# A helical minibinder against an algal OTU domain

A tyrosine stands out on one helix of the target, an OTU domain-containing protein from Prymnesiophyceae. With a nearby methionine and leucine, it forms a greasy patch bordered by glutamates. Everything said here about structures and binding was computed, and none of it was measured.

The target sequence: MRSVPASGDCFYDAMHLALPPSGRPDALADAGAMRDTVAESITGEILALMRMYAEAGVEGFEWLTNHRAPTTLEEVRAFARRRGTDTGAGQCLWADEHALQVVASLANVRLLVYDEQAPAPGSRSGRARGEAGGAADARFVSVGDVPSGRVVILHRSRRQHYSPVFLDGKGVLEVSELPPTTRARWPGLGREEAASSAPKGDDDGKKRKRS

The starting 66-residue minibinder: MSKREEFRIELRKLTGLLLNRQYIERQIKKGNTEYYSSSSLRRIERDIRRQQKKVEKIFAEILREQ

Folding the sequences together gives this model.
């Protein structure tokens, strides 16, 4: 085993490290605040979506198919609030795609995830031998519809264990600052101009383009 | 792109809309109504309903493929 022991808070700790202090609203102040925020965001509607994720086999929602899974909204929220440092990794909810979306939205970033454990197309290991050209490389996942052009790159080892990736000492990067070959790895990242980031409440009457 | 990946993308969009509605509701409740109003809520509710229909269609296709 090459990974460090995970507490179950690793995504939240990774985001805390990556986001500069000035870029962390109170809702994202630390892992506990992030967990509380994620838990509060789970409504009956969101829970229904989580169940659809689970039924479709989306990674990170397998816990909902367990016989002992929390079943009520209150139980799910309580499970999401449990701290890994307080309860141990096996007794708290590790960050899933919903948690990533909530934090990305509030931080006004996109999360560019490299999942080292995702299955490569076909068999051959690797990369070094040349012709590995699987077009849709499942290892590169983008989360969040944030138009700001700000990104955080996360390395995911063993399901749900996250580490931030720094470039030139920065945890938050502009999409335009990424090398073109790096940028090309995440589908849909290309050129992101001034797409909307926060919920639009203004009434200038014009729909903003979102990508 | 596979149906499963298409589903994940559209479901993310739906989740984002639901979170945006939560944010708008929170702002209105706090009295921050300079930029957020009942018309803001009506607009996002329409977008949510449209996206729900899209997600449900893809989901049904996935379940059909067995």
């Amino acid at each position: 085993m090459r990974s460090v022991p995970a507490s179950g808070d690793c995504f939240y700790d990774a985001m805390h490290l990556a986001l500069p202090p000035s870029g962390r609203p109170d809702a994202l102040a630390d892992a506990g605040a992030m967990r509380d925020t994620v838990a509060e965001s789970i409504t009956g509607e969101i829970l229904a979506l989580m169940r659809m994720y689970a039924e479709a086999g989306v990674e990170g929602f397998e816990w909902l198919t367990n016989h002992r899974a929390p079943t009520t909204l209150e139980e799910v929220r309580a499970f999401a609030r449990r701290r890994g440092t307080d309860t141990g990794a096996g007794q708290c909810l590790w960050a899933d795609e919903h948690a990533l979306q909530v934090v990305a939205s509030l931080a006004n970033v996109r999360l560019l995830v490299y999942d080292e454990q995702a299955p490569a197309p076909g068999s051959r290991s690797g990369r070094a031998r040349g012709e590995a050209g699987g077009a849709a490389d499942a290892r590169f996942v983008s989360v969040g519809d944030v138009p700001s052009g700000r990104v955080v790159i996360l390395h995911r080892s063993r399901r749900q264990h996250y580490s931030p990736v720094f470039l030139d000492g920065k945890g938050v990067l502009e999409v335009s600052e990424l090398p073109p070959t790096t940028r090309a790895r995440w589908p849909g990242l290309g050129r992101e101009e001034a797409a909307s980031s926060a919920p639009k409440g203004d009434d200038d009457g014009k729909k903003r383009k979102r990508s | 792109m596979s149906k499963r990946e298409e589903f994940r993308i559209e479901l993310r969009k739906l989740t984002g809309l639901l979170l945006n509605r939560q944010y708008i509701e929170r702002q209105i409740k706090k009295g921050n109504t300079e930029y957020y109003s009942s018309s803001s809520l009506r607009r996002i509710e329409r977008d949510i309903r449209r996206q729900q229909k899209k997600v449900e269609k893809i989901f049904a296709e996935i379940l059909r493929e067995q």

The binder laid helix 1 across the target's Tyr53, Met52 and Leu49 and along the Glu97 and Gln101 of another helix. Its helix 2 rested against the target's Met52 and Glu55. A script chose the edits, and each mutant was built from and compared with the incumbent, the best design up to that point.

## Helix 1 and the binder's loop

Our calculations indicated that L19F+R43K strongly disfavored complex formation. The binder's Leu19 had nestled against the target's Gln101 and Val102, while Arg43 on helix 2 only grazed the target's tail. The mutant could not be placed reliably. A bulky ring at the more involved position was the likelier cause, though this pair could not establish that.

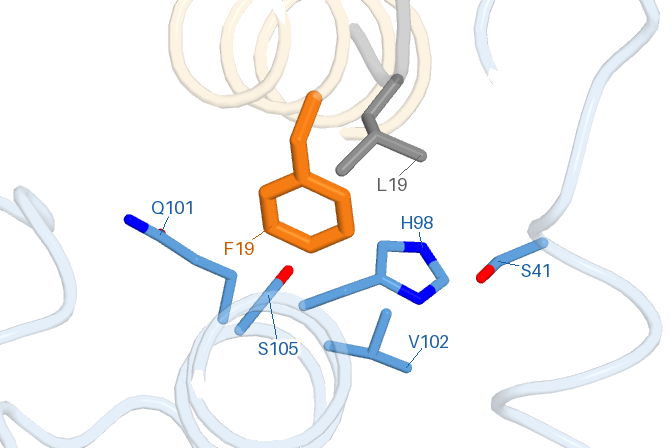
L19F near the target's Gln101 and Val102, with the old side chain in gray, the new one in orange and target residues in blue. These views use one predicted model apiece and draw its polar contacts as dashes; the text follows the consensus of the predictions, so the two can differ.

L14R was annotated as reducing predicted affinity. The binder's Leu14 had leaned on the target's Leu49, and with arginine there, no dependable binding arrangement emerged. A charged group probably made a poor partner for that hydrocarbon surface.

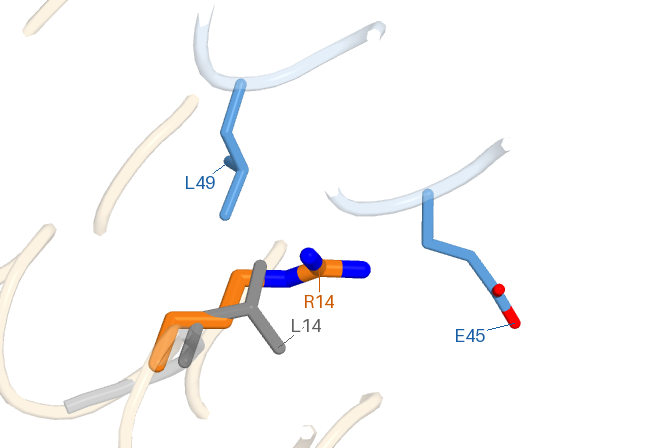
L14R with the target's Glu45 and Leu49.

In modelled binding, Y35L left the binder inferior to the incumbent. Tyr35, in the binder's loop, had brushed the target's Gly201 and Asp202, whereas leucine made no lasting contact. The binder also shifted, losing the salt bridge from its Arg8 to the target's Glu97 and the hydrogen bond from its Arg12 backbone to Gln101. Those distant losses may have mattered more than the local one.

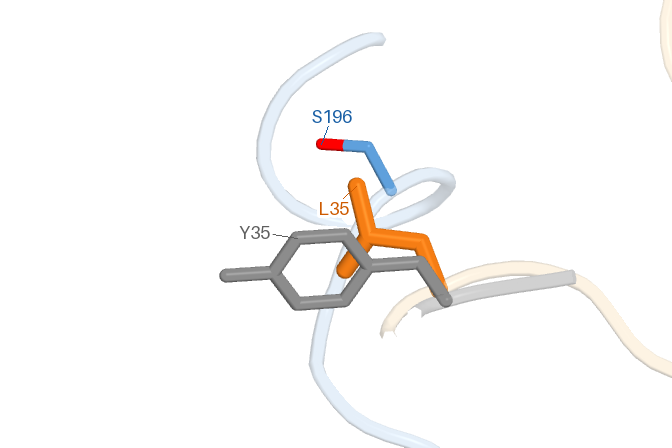
Y35L near the target's Ser196, with the old binder overlaid on the new pose.

The calculations suggested that T15L disfavored the complex. The binder's Thr15 had rested on the target's Gln101, and leucine also reached Ile46, Leu49 and His98. Wider contact brought no benefit, perhaps because the larger side chain crowded a spot where the helices already sat close.

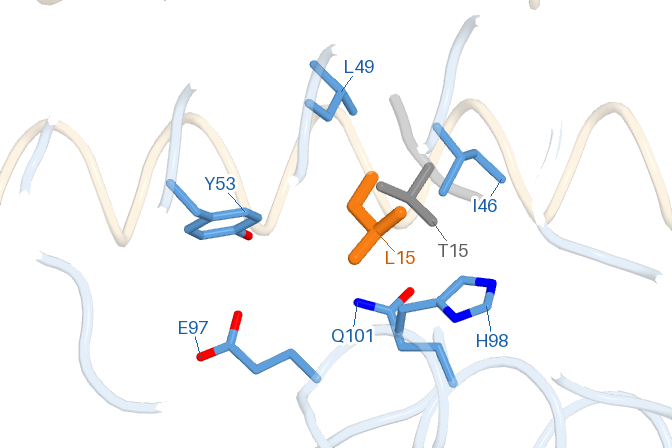
T15L among the target's Ile46, Leu49, His98 and Gln101.

The predicted effect of L17K+Y23A was lower affinity. Neither leucine nor lysine at binder position 17 engaged the target consistently, while trimming Tyr23 removed its packing against the target's Pro199. The binder moved, and its Thr15 gained a hydrogen bond to the target's Tyr53, but its Arg8 lost the salt bridge to Glu97. Either edit could have prompted the move.

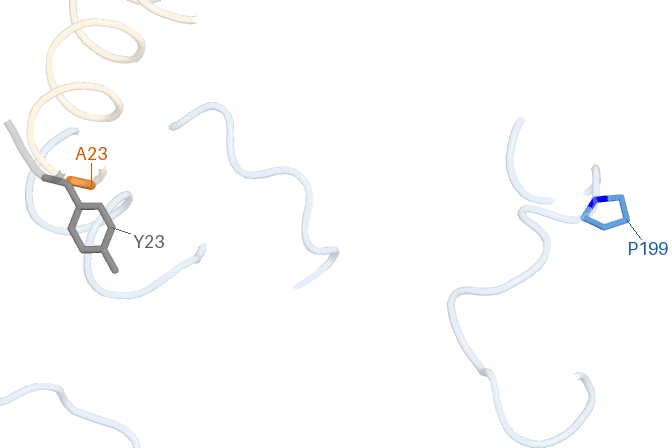
Y23A beside the target's Pro199.

## Along the contact face of helix 1

R4K was expected to make the binder superior to the incumbent. Near the start of helix 1, Arg4 had hydrogen-bonded to the backbone of the target's Ala56 and Gly57. Lysine kept the bond to Gly57 and also packed against that residue. A slimmer tip may have fitted more comfortably where the target's helix ended. This mutant became the incumbent.

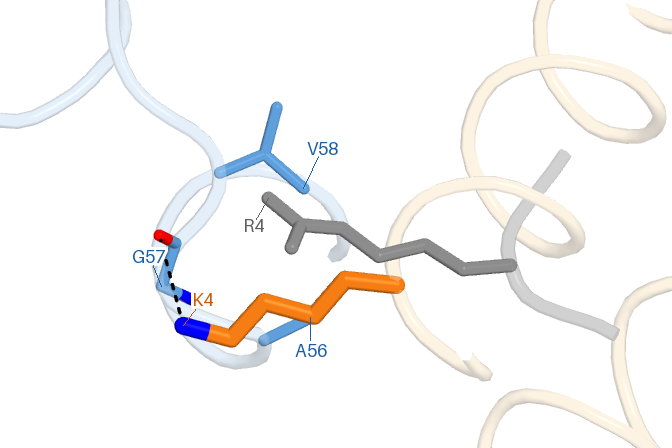
R4K with the target's Ala56, Gly57 and Val58.

By our calculations, R21W strongly disfavored complex formation. The binder's Arg21 had formed a salt bridge with the target's Glu45. Tryptophan found no stable partner, and the binder changed position. The lost charge pair was not necessarily the cause, since a large, rigid ring could itself have been awkward at this polar edge.

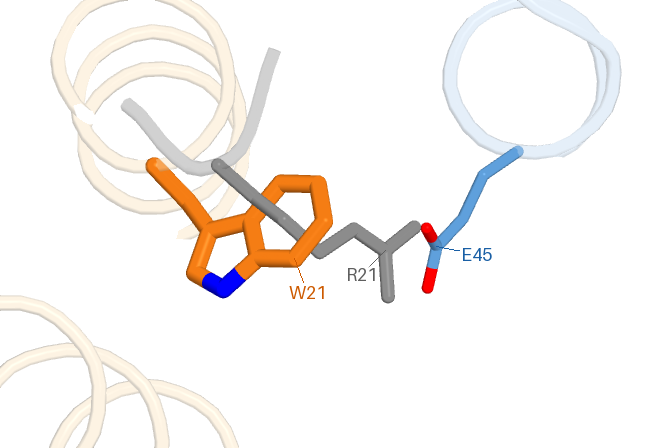
R21W beside the target's Glu45.

L11A+Y35N was classed as affinity-enhancing in the predictions. The binder's Leu11 had touched the target's Leu49 and Tyr53, and alanine retained only Tyr53. Asn35 skimmed the target's Gly201 and Asp202, where Tyr35 had made no persistent contact in the incumbent.

The binder resettled, bringing its Phe7 onto the target's Tyr53 and letting its Gln66 hydrogen-bond to the backbone of Glu55. Its Leu18 left the target's Leu49, and its Leu63 left Glu55. Alanine plausibly made room around the tyrosine, but neither edit was tested alone. Both were carried forward.

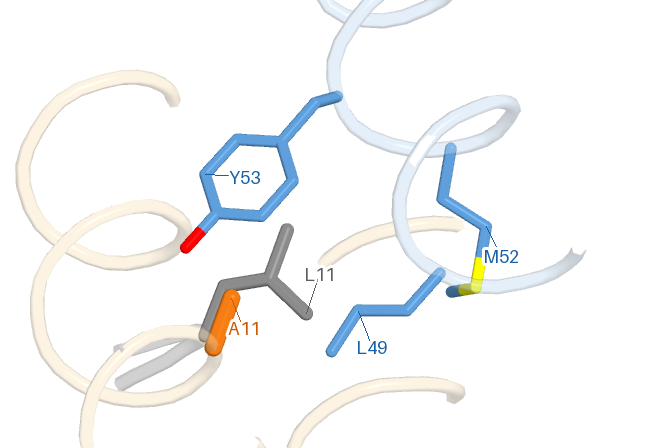
L11A facing the target's Leu49, Met52 and Tyr53.

As a partner for the target, F7Y+R12S was predicted to be far inferior to the incumbent. The binder's Phe7 had covered the target's Met52, Tyr53, Ala56 and Val58, and tyrosine lost Met52. Ser12 hydrogen-bonded to the target's Glu97 and Gln101, but gave up arginine's salt bridge to Glu97 and its backbone bond to Tyr53. The binder's Lys4 also lost its bond to Gly57. A hydroxyl in a greasy patch, the missing charge, or both could have been responsible.

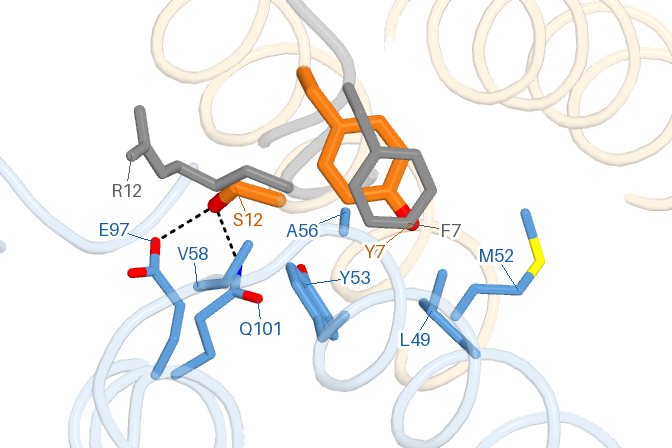
F7Y and R12S with the target's Met52, Tyr53, Glu97 and Gln101.

## The rim of the interface

The calculations found E56D roughly neutral toward complex formation. On the binder's helix 2, glutamate and aspartate alike made only glancing contact with the target's Met52. Shortening this peripheral side chain while keeping its charge apparently changed little, and the incumbent stayed.

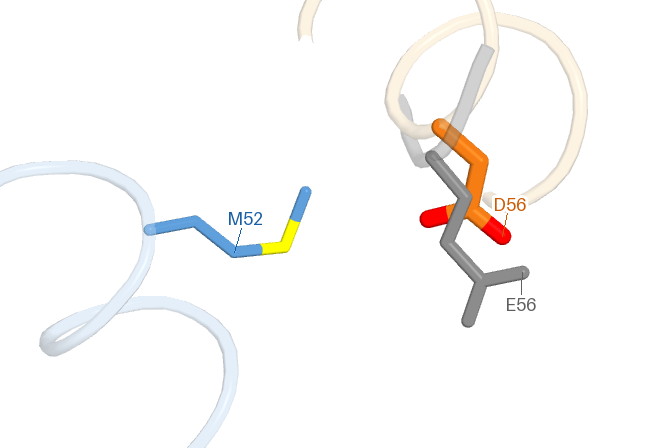
E56D near the target's Met52.

Y36F was annotated as about neutral for predicted affinity. Tyr36 in the binder's loop had lain against the target's Gly201, and phenylalanine did not maintain that contact. This touch on the target's tail therefore seemed dispensable, and the edit was not kept.

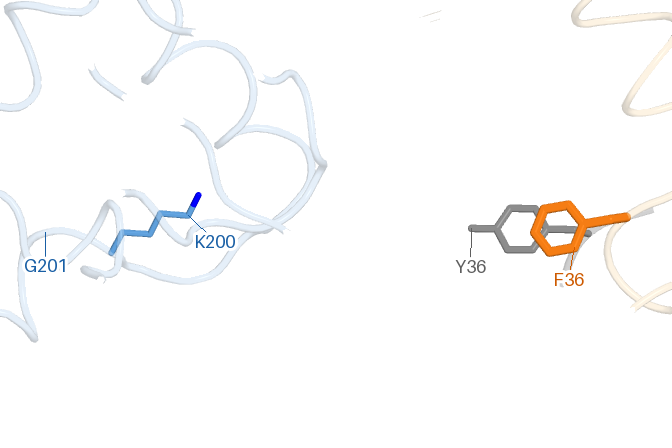
Y36F near the target's Lys200 and Gly201.

In computed binding, K4H+R21Q put the binder ahead of the incumbent. Its Lys4 had bonded to the backbone of the target's Gly57 and packed against Gly57 and Val58. Histidine instead hydrogen-bonded to the backbone of Ala56. Gln21 abandoned the salt bridge to the target's Glu45, the binder's Arg12 packed less against Glu97, and its Arg8 came near the target's like-charged Arg156.

These contacts did not readily explain the gain, and the credit could not be divided. They did suggest that the Glu45 bridge was expendable, which pointed to bulk as tryptophan's earlier problem. The pair became the new incumbent.

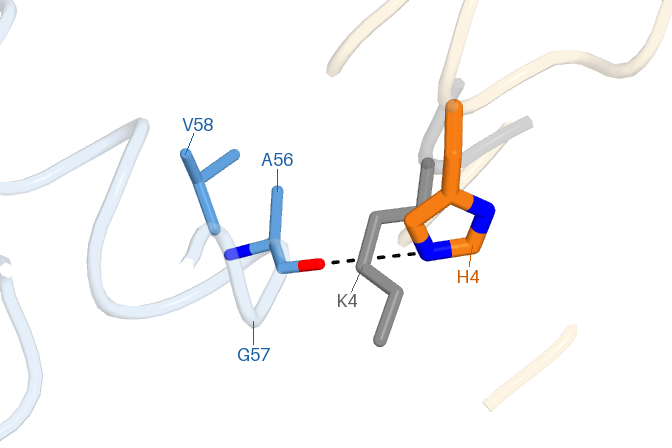
K4H with the target's Ala56, Gly57 and Val58.

Our calculations indicated that Q22E+E56K worked against complex formation. The binder's Gln22 had hydrogen-bonded to the backbone of the target's Ser41, whereas glutamate merely grazed Thr43. Lys56 stayed as marginal to the target's Met52 as glutamate had been. Unlike glutamine, a charged glutamate cannot donate a hydrogen bond, which offered a plausible explanation, although the charge reversal at position 56 may have contributed.

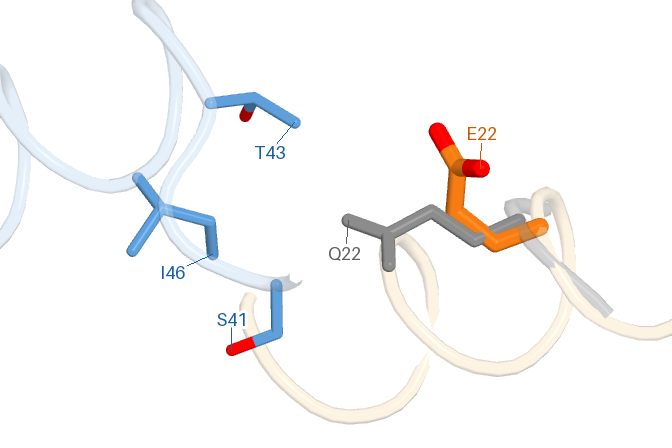
Q22E with the target's Ser41, Thr43 and Ile46.

## The hydrophobic patches and Glu97

The annotation for L14I+F59W was a large drop in predicted affinity. The binder's Leu14 had met the target's Leu49, and its Phe59 had lain across Met52 and Glu55. The mutant yielded no trustworthy complex to inspect. Isoleucine branches closer to the backbone and tryptophan is larger, so either might have spoiled the fit.

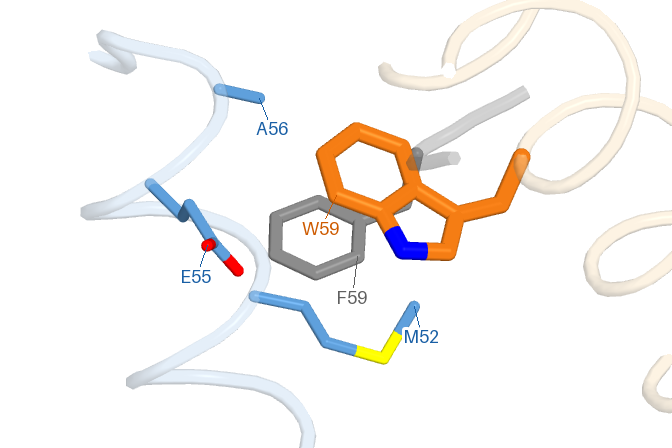
F59W with the target's Met52, Glu55 and Ala56.

R8H+E56L presumably bound less well than the incumbent, going by the models. Histidine at binder position 8 kept arginine's contact with the target's Val58 but lost the salt bridge to Glu97. Escaping the target's Arg156 and packing Leu56 against its Met52 did not compensate. The lost bridge was a reasonable suspect, though the pair did not isolate it.

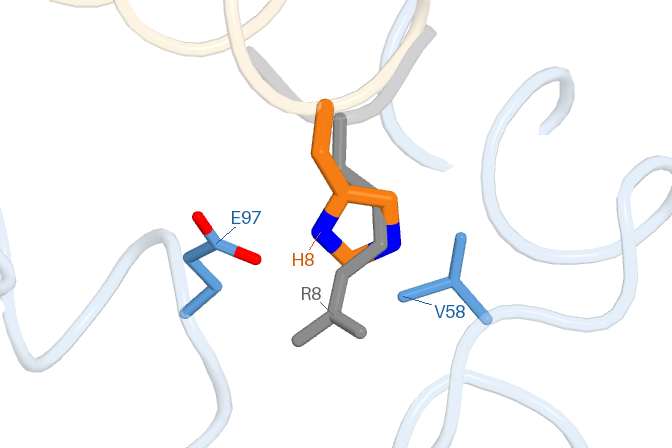
R8H with the target's Val58 and Glu97.

Calculations on L19F alone indicated that it strongly disfavored the complex. The binder's leucine had sat on the target's Gln101 and Val102. Phenylalanine kept Val102 but left Gln101 for Ser105 and Leu106, as though the ring was too large for the original niche. This edit could thus have accounted for the L19F+R43K result by itself.

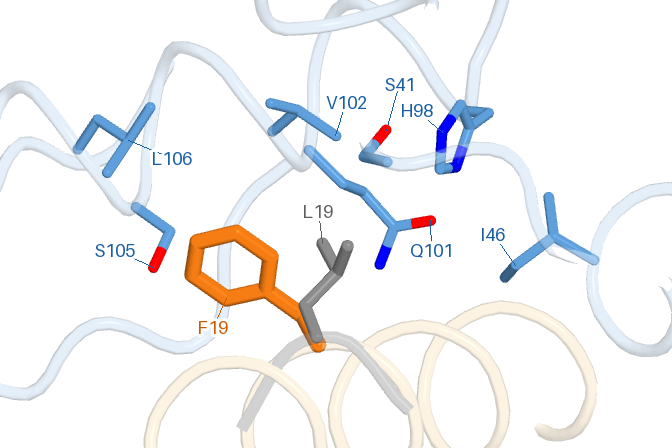
L19F among the target's Gln101, Val102, Ser105 and Leu106.

F59R was marked as sharply reducing predicted affinity. Like phenylalanine, arginine at binder position 59 touched the target's Met52, and it turned the contact with Glu55 into a salt bridge. Across the interface, however, the binder's His4 lost its bond to the target's Ala56, and its Arg8 lost Glu97. A flexible, charged chain probably could not support the patch as the compact ring had.

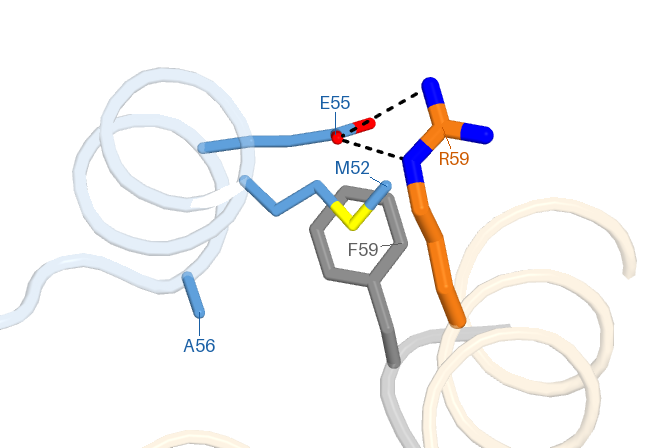
F59R with the target's Met52, Glu55 and Ala56.

For modelled binding, R8Y+F59W left the binder far behind the incumbent. Its Tyr8 packed against the target's Tyr53 and Val58 but could not replace the salt bridge to Glu97. Trp59 added the target's Ala56 to phenylalanine's contacts. The binder shifted, and its backbone at Ala11 and Arg12 gained hydrogen bonds to the target's Tyr53, while its His4 lost Ala56 and its Arg12 lost Gln101. The two large rings may have pushed it out of register, though their effects were inseparable.

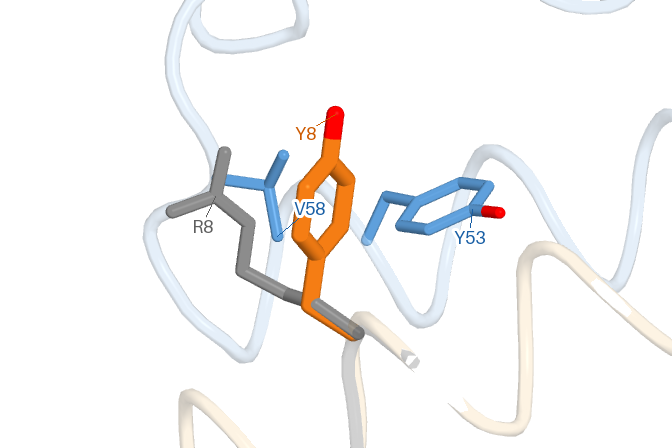
R8Y with the target's Tyr53 and Val58, with the old binder overlaid on the new pose.

## The whole interface

The best design was the K4H+R21Q mutant, which differed from the start by R4H+L11A+R21Q+Y35N. It was predicted to bind far better than the starting binder, and its interface was modelled with confidence.

Its sequence: MSKHEEFRIEARKLTGLLLNQQYIERQIKKGNTENYSSSSLRRIERDIRRQQKKVEKIFAEILREQ

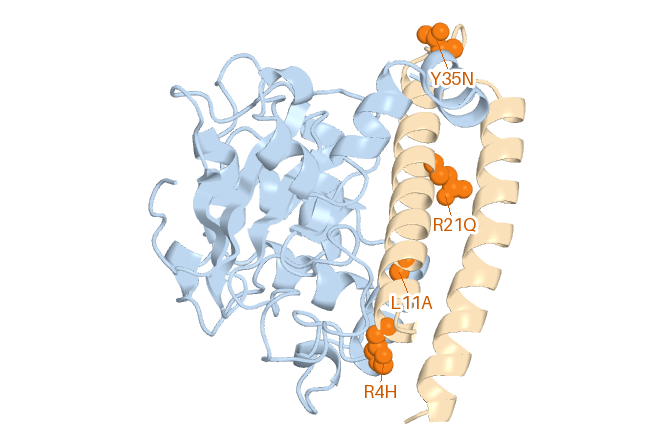
The final complex, with the target in pale blue, the binder in pale orange and the side chains that differ from the start as orange spheres.

The predictions favored a close, moderately sized hydrophobic face. The binder's Phe7 and Phe59 covered the target's Met52 region, Leu14 met Leu49, Leu18 met Glu45 and Ile46, and Leu19 met Gln101 and Val102. Small side chains suited the middle of helix 1, with Thr15 against the target's Gln101 and Ala11, which arrived together with Asn35, against Tyr53.

Around that face, the models favored the binder's Arg8 and Arg12 paired with the target's Glu97, and every mutant that lost either bridge fared worse. They also favored hydrogen-bond donors facing the target's backbone, with His4 at Ala56, Gln22 at Ser41 and Gln66 at Glu55. The salt bridge to the target's Glu45 and the contact between the binder's Tyr36 and the target's tail appeared optional.

The predictions argued against arginine at binder positions 14 and 59, and against extra bulk at 15, 19 and 21. Tryptophan at 59 also looked unpromising, although it was only tried in pairs. On this target, reaching more residues or adding a salt bridge counted for less in the models than letting helix 1 sit snugly across Tyr53, Glu97 and Gln101.